Substitutions in a minibinder designed against glutaredoxin

The starting design is a 92-residue minibinder that meets its target, a glutaredoxin from Gammaproteobacteria, through an N-terminal loop, its first two helices and the loop after them.

Starting design: SEALVALGGLTAENLLADIREMAGPGEEPTAEHYEMMLESMVRHVPPSVAEEVLRRLERMLERGEVEASPRAARYLRRAIRRARRRLRRRMQ

Target: MSEIIIYAKDYCPYCKTAKALMKSLNWQFHEIDVTHNATAFAEMVSLSQRKTVPQIFIKGEHIGGCDDFKAYLKQRGALSVSGDE

The two are predicted to dock like this:
Amino acid sequence: MSEIIIYAKDYCPYCKTAKALMKSLNWQFHEIDVTHNATAFAEMVSLSQRKTVPQIFIKGEHIGGCDDFKAYLKQRGALSVSGDE
Amino acid sequence: SEALVALGGLTAENLLADIREMAGPGEEPTAEHYEMMLESMVRHVPPSVAEEVLRRLERMLERGEVEASPRAARYLRRAIRRARRRLRRRMQ
């Protein structure tokens, strides 16, 4: 199991963007939909200290939202043509 | 906050925060940011929920509770009007 968790809302374009990036990298992730789930939303806020979606965790570390995830990928070279993975 | 409990993660306040996140640090949302988010919300959630969120957004604008320049507030008002028209057509 990959240790990637994404808290998301079904209608949110940035959540769709983040998930698409993960899928393009063949990364498995666990999605928690907070749109109509007050308990899940409260969990996201408690763990991330943020009220926005998406919120992404990798191996237990809070990465942040969509822009933070893109930056995380860039630092790792996951978006490089050279294939630095 | 009573709306937060009733709707989970979807409240007018949280929707605005998500829209601001789309614009990025130091940027105000564009008309497209507001329209895209409100259109997507109306498309994906039950009509009664969407109507309540839109009504709350309108009240927030009237009360000056939306942190936005006059231009961004105008964009939001237009996006709400468009979203309401779409919602009414879905219910007919």

The binder's N-terminal loop runs along the target's Val34 and Thr35, its first helix lies against Lys9, Tyr14 and Val53, and its second helix covers Tyr11, Cys12 and Pro13. All structures and binding outcomes here are computational estimates, and none has been measured. Each mutant is made from the best design so far and compared with it, and substituted residues are always the binder's.

What happens with tryptophan in place of Gly9, in the N-terminal loop?

Prediction: The mutant ranks far lower and cannot be placed reliably on the target. The backbone of Gly9 hydrogen-bonds to the target's Lys9 and to the main chain of Val34 and Thr35. So close an approach probably leaves no room for an indole ring.

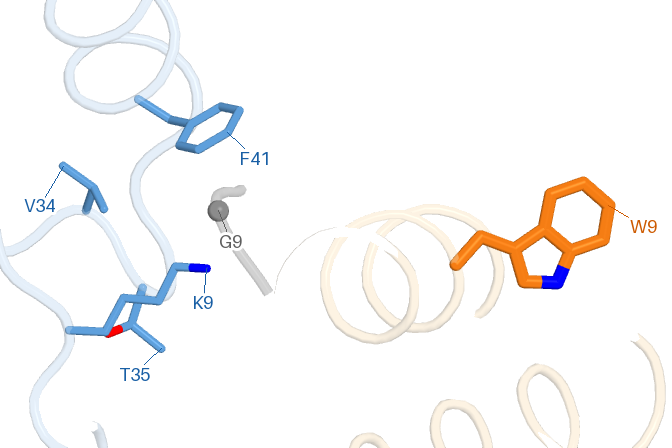
Tryptophan (orange) in place of Gly9 (gray), overlaid on the earlier pose, with the target's Lys9, Val34, Thr35 and Phe41 in blue. Only one of the repeated predictions is pictured each time, with dashes for its possible hydrogen bonds; the text follows the consensus of the predictions, so the two can differ.

How does tyrosine fare in place of Leu4, earlier in that loop?

Prediction: Computed binding is essentially unchanged. Neither side chain keeps a steady contact with the target, which may be why the swap matters little. Leucine stays.

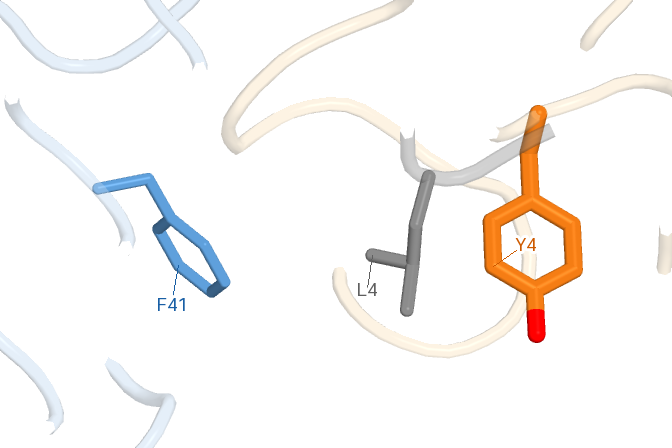
Tyrosine in place of Leu4, with the target's Phe41.

What about methionine in place of Ala17 in the first helix, with arginine in place of Ser40 in the second?

Prediction: This pair is predicted to bind much worse, with no dependable pose. Ala17 only grazes the target's Thr52, while Ser40 rests on Tyr11 and hydrogen-bonds to its backbone. Either longer side chain could crowd the interface.

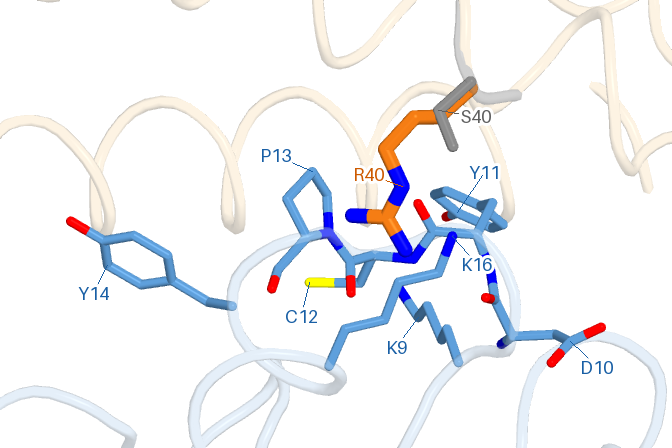
Arginine in place of Ser40, overlaid on the earlier pose, near the target's Tyr11, Cys12 and Pro13.

How does the design respond to tyrosine in place of Asp18, in the first helix?

Prediction: Computed binding drops sharply, and the docking becomes uncertain. Asp18 forms a salt bridge with the target's Lys9 and a hydrogen bond to the backbone of Val53. A bulky, neutral ring seems a poor stand-in for that compact carboxylate.

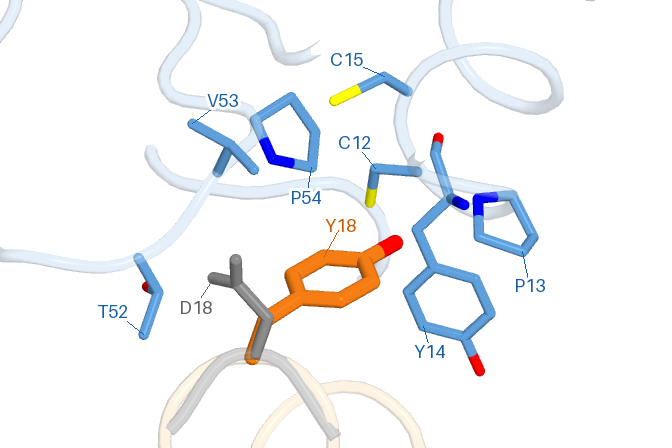
Tyrosine in place of Asp18, overlaid on the earlier pose, near the target's Tyr14, Thr52 and Val53.

What does histidine do in place of Ala17?

Prediction: The mutant is a far poorer predicted binder, without a trustworthy pose. Alanine's contact with the target's Thr52 is faint, but the gap may suit only a small side chain, a reading that also fits the earlier methionine.

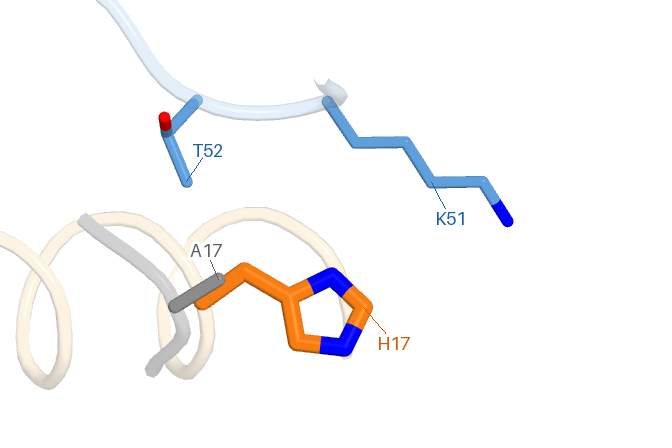
Histidine in place of Ala17, with the target's Lys51 and Thr52.

What follows from methionine in place of Leu10, in the N-terminal loop?

Prediction: By the model, binding is much less likely, and no clear pose emerges. Leu10 sits against the target's Tyr11 and Thr35 and shares a main-chain hydrogen bond with Thr35. Methionine is also hydrophobic, so leucine's branched shape may be what counts.

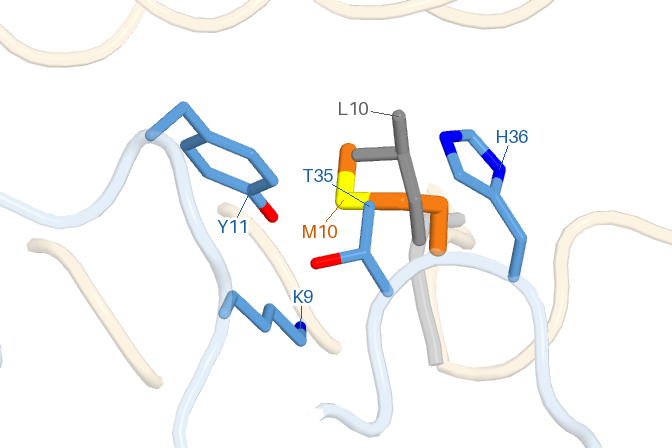
Methionine in place of Leu10, with the target's Tyr11, Thr35 and His36.

And phenylalanine in place of Asp18?

Prediction: It ranks far lower, with its placement in doubt. Phenylalanine can neither pair with the target's Lys9 nor hydrogen-bond to Val53 through its side chain. As with tyrosine, lost charge and added bulk could both contribute.

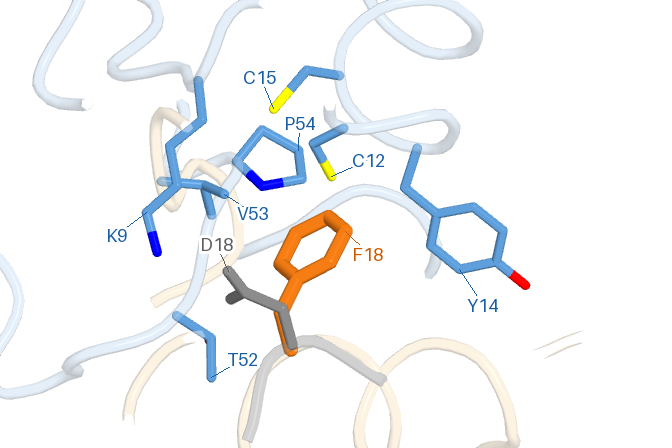
Phenylalanine in place of Asp18, overlaid on the earlier pose, near the target's Lys9, Tyr14 and Val53.

How does glutamine in place of Leu10 fare alongside serine in place of His44, in the second helix?

Prediction: Computed binding goes down steeply, and the model settles on no pose. Both original residues lean on the target's Tyr11. Polar glutamine and short serine probably cover its ring less well, though their effects cannot be separated.

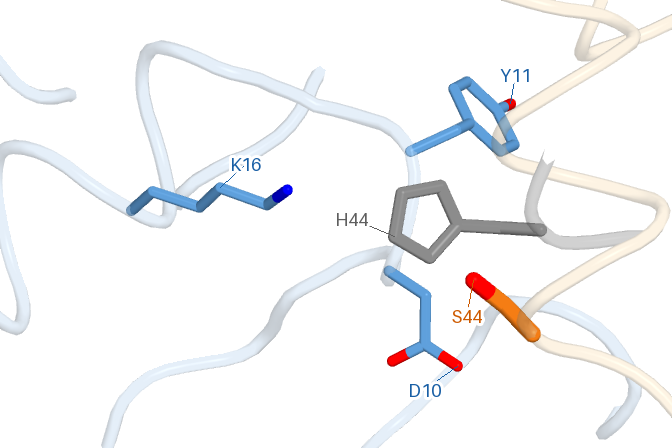
Serine in place of His44, with the target's Asp10, Tyr11 and Lys16.

What happens with tryptophan in place of Met22 in the first helix, and glutamate in place of Arg63 in the third?

Prediction: The mutant is predicted to bind better and becomes the best design so far. Met22 lay against the target's Tyr14 and hydrogen-bonded to it through the binder's backbone. Trp22 loses that bond but spreads over both Pro13 and Tyr14, while the binder's Leu15 loses contact with Tyr11. Position 63 has no steady target contact before or after. A broad ring suits proline and tyrosine surfaces, making tryptophan the likelier cause, but neither substitution is tested alone.

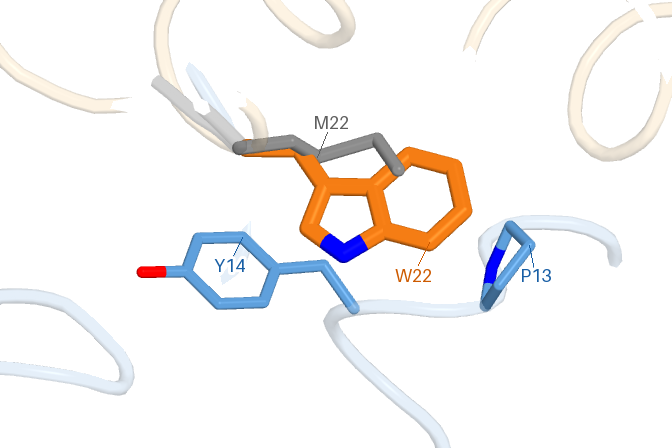
Tryptophan in place of Met22, with the target's Pro13 and Tyr14.

What is the effect of valine in place of Ser40?

Prediction: This mutant is much less likely to bind, by the model, and has no reliable pose. Valine lacks the hydroxyl that bonds to the target's Tyr11 backbone. Like the earlier arginine, it is also larger than serine, so the site may need something small and polar.

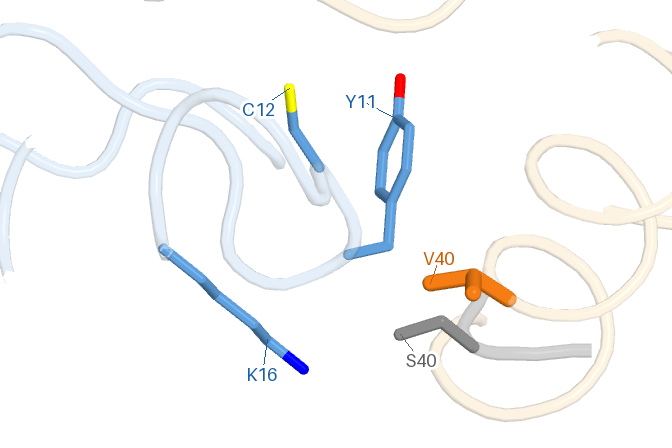
Valine in place of Ser40, with the target's Tyr11, Cys12 and Lys16.

What about glutamine in place of Ser1, with histidine in place of Val45, just past the second helix?

Prediction: The pair ranks far lower and docks without confidence. Ser1 merely brushes the target's Lys51, whereas Val45 rests on His36. Disturbing that closer contact is a plausible cause, though unproven.

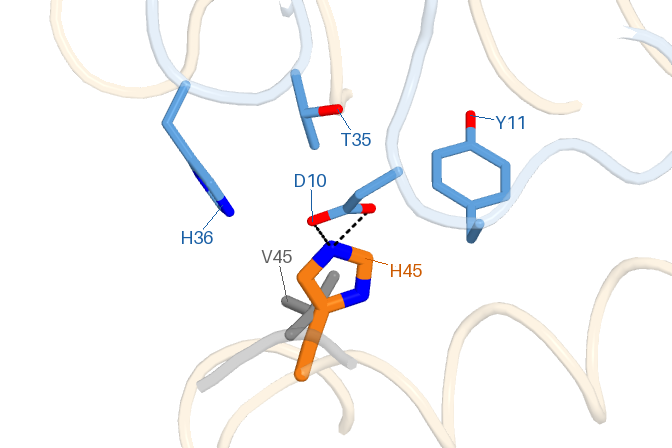
Histidine in place of Val45, with the target's Tyr11, Thr35 and His36.

How does tyrosine fare in place of Pro46, in the loop after the second helix?

Prediction: Computed binding goes up, and Tyr46 joins Trp22 and Glu63 in the best design so far. Proline just skims the target's His36, and tyrosine makes no lasting target contact, so the contacts do not explain the gain.

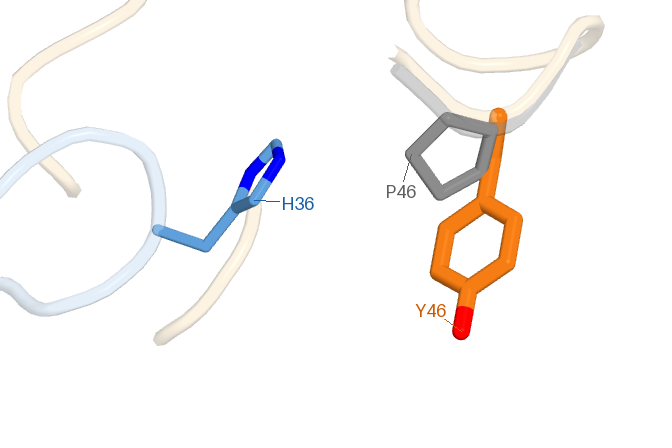
Tyrosine in place of Pro46, with the target's His36.

What does alanine do in place of Leu10?

Prediction: The mutant is predicted to bind far worse, with an uncertain pose. A methyl group probably cannot fill leucine's space between the target's Tyr11 and Thr35. Together with methionine and glutamine, this suggests a need for a closely fitting hydrophobic side chain.

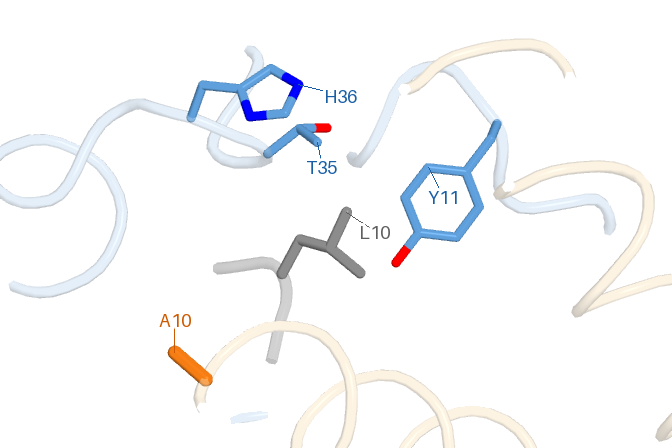
Alanine in place of Leu10, overlaid on the earlier pose, with the target's Tyr11, Thr35 and His36.

What follows from threonine in place of Val5 in the N-terminal loop, with tyrosine in place of Trp22?

Prediction: The result is a much poorer predicted binder. Val5 rests on the target's His36 in the best design so far, and threonine loses that contact. Tyr22 keeps Tyr14 but lets go of Pro13. Elsewhere, the binder's Met36 picks up Pro13 and its Met37 loses Cys12. Thinner nonpolar coverage at either substituted site could be responsible.

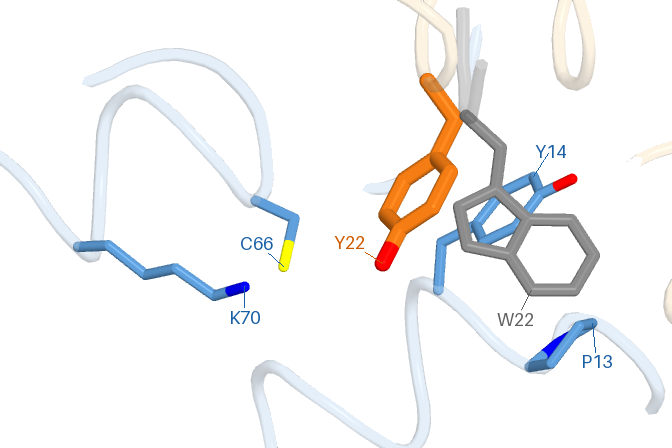
Tyrosine in place of Trp22, with the target's Pro13 and Tyr14.

How does lysine in place of Glu21, in the first helix, fare with isoleucine in place of Val45?

Prediction: Computed binding falls a long way, leaving no convincing pose. Glu21 lies against the target's Thr52, and a positive charge may be unwelcome near Arg50 and Lys51. Isoleucine, like histidine earlier, might instead be too large against the target's His36.

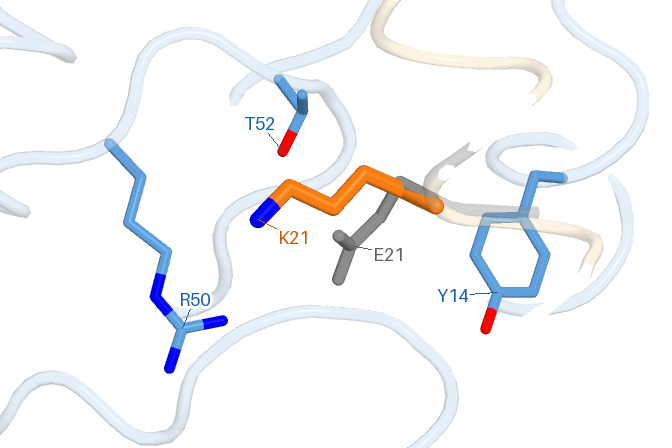
Lysine in place of Glu21, overlaid on the earlier pose, with the target's Tyr14, Arg50 and Thr52.

What about threonine in place of Val5, with glutamate in place of Met41 in the second helix?

Prediction: The mutant ranks far lower and cannot be positioned with confidence. Val5 and Met41 offer nonpolar surfaces to the target's His36 and Tyr11, respectively. Burying a charge against Tyr11 is probably costly, but Thr5 also appears in the earlier low-ranking pair and may contribute.

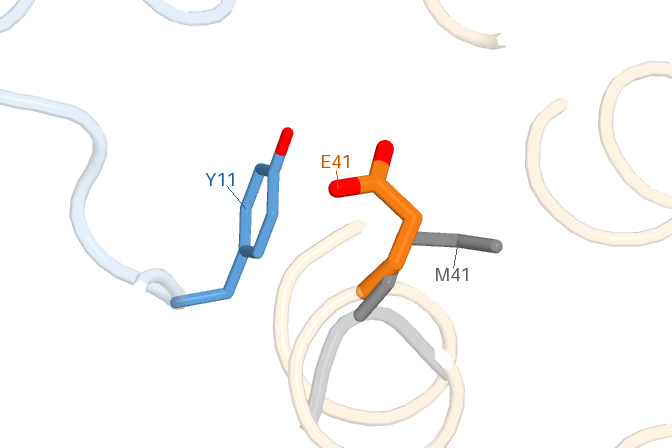
Glutamate in place of Met41, overlaid on the earlier pose, with the target's Tyr11.

What happens with glutamate in place of Asn14, in the first helix?

Prediction: By the model, the mutant is far less likely to bind, and its pose is unresolved. Asn14 has only glancing contact with the target's Lys9 and Phe41. An acid near lysine might seem attractive, and these contacts do not account for the drop.

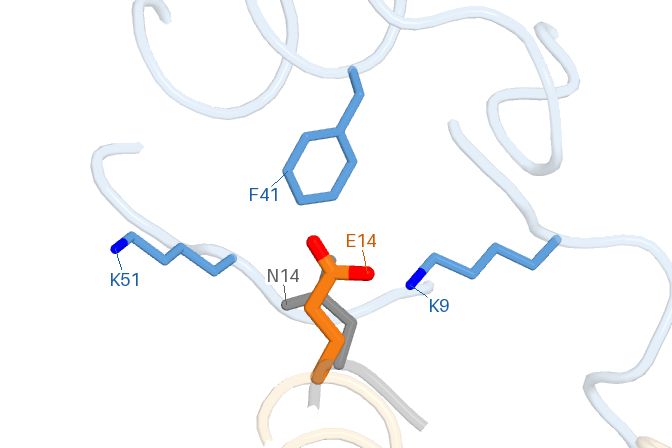
Glutamate in place of Asn14, with the target's Lys9, Phe41 and Lys51.

The best design overall carries Trp22, Tyr46 and Glu63. It is predicted to bind far better than the starting design, and its modelled interface is confident.

Final design: SEALVALGGLTAENLLADIREWAGPGEEPTAEHYEMMLESMVRHVYPSVAEEVLRRLERMLEEGEVEASPRAARYLRRAIRRARRRLRRRMQ

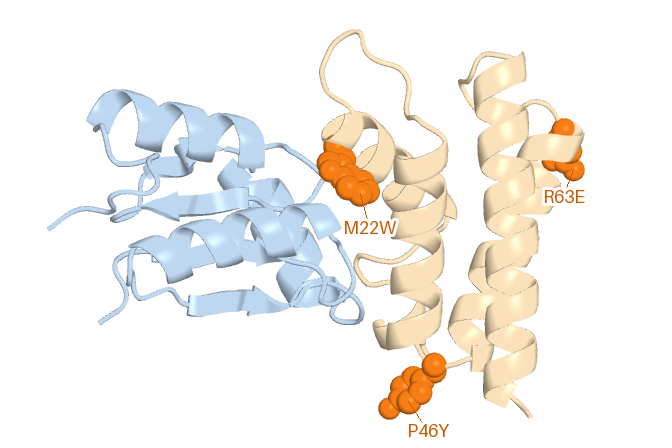
The final complex, with the target pale blue, the binder pale orange and side chains that differ from the start as orange spheres.

Against this glutaredoxin, the predictions favor a close-fitting loop along the target's Val34 and Thr35, with the binder's Gly9 allowing backbone pairing and Leu10 filling the space beside Tyr11. They favor Asp18 for the target's Lys9 and Val53, and small, polar Ser40 for the Tyr11 backbone. The binder's Met37, Met41 and His44 complete the cover around Tyr11, Val5 and Val45 flank His36, and Glu21 meets Thr52, although none of these is changed on its own.

A broad aromatic at binder position 22, spanning the target's Pro13 and Tyr14, appears helpful, on evidence from paired substitutions. Tyr46 is favored for reasons the contacts leave open. The predictions argue against bulk at binder positions 9 and 17, aromatic rings at 18, loss of the small hydroxyl side chain at 40, reshaping Leu10, and glutamate at 14.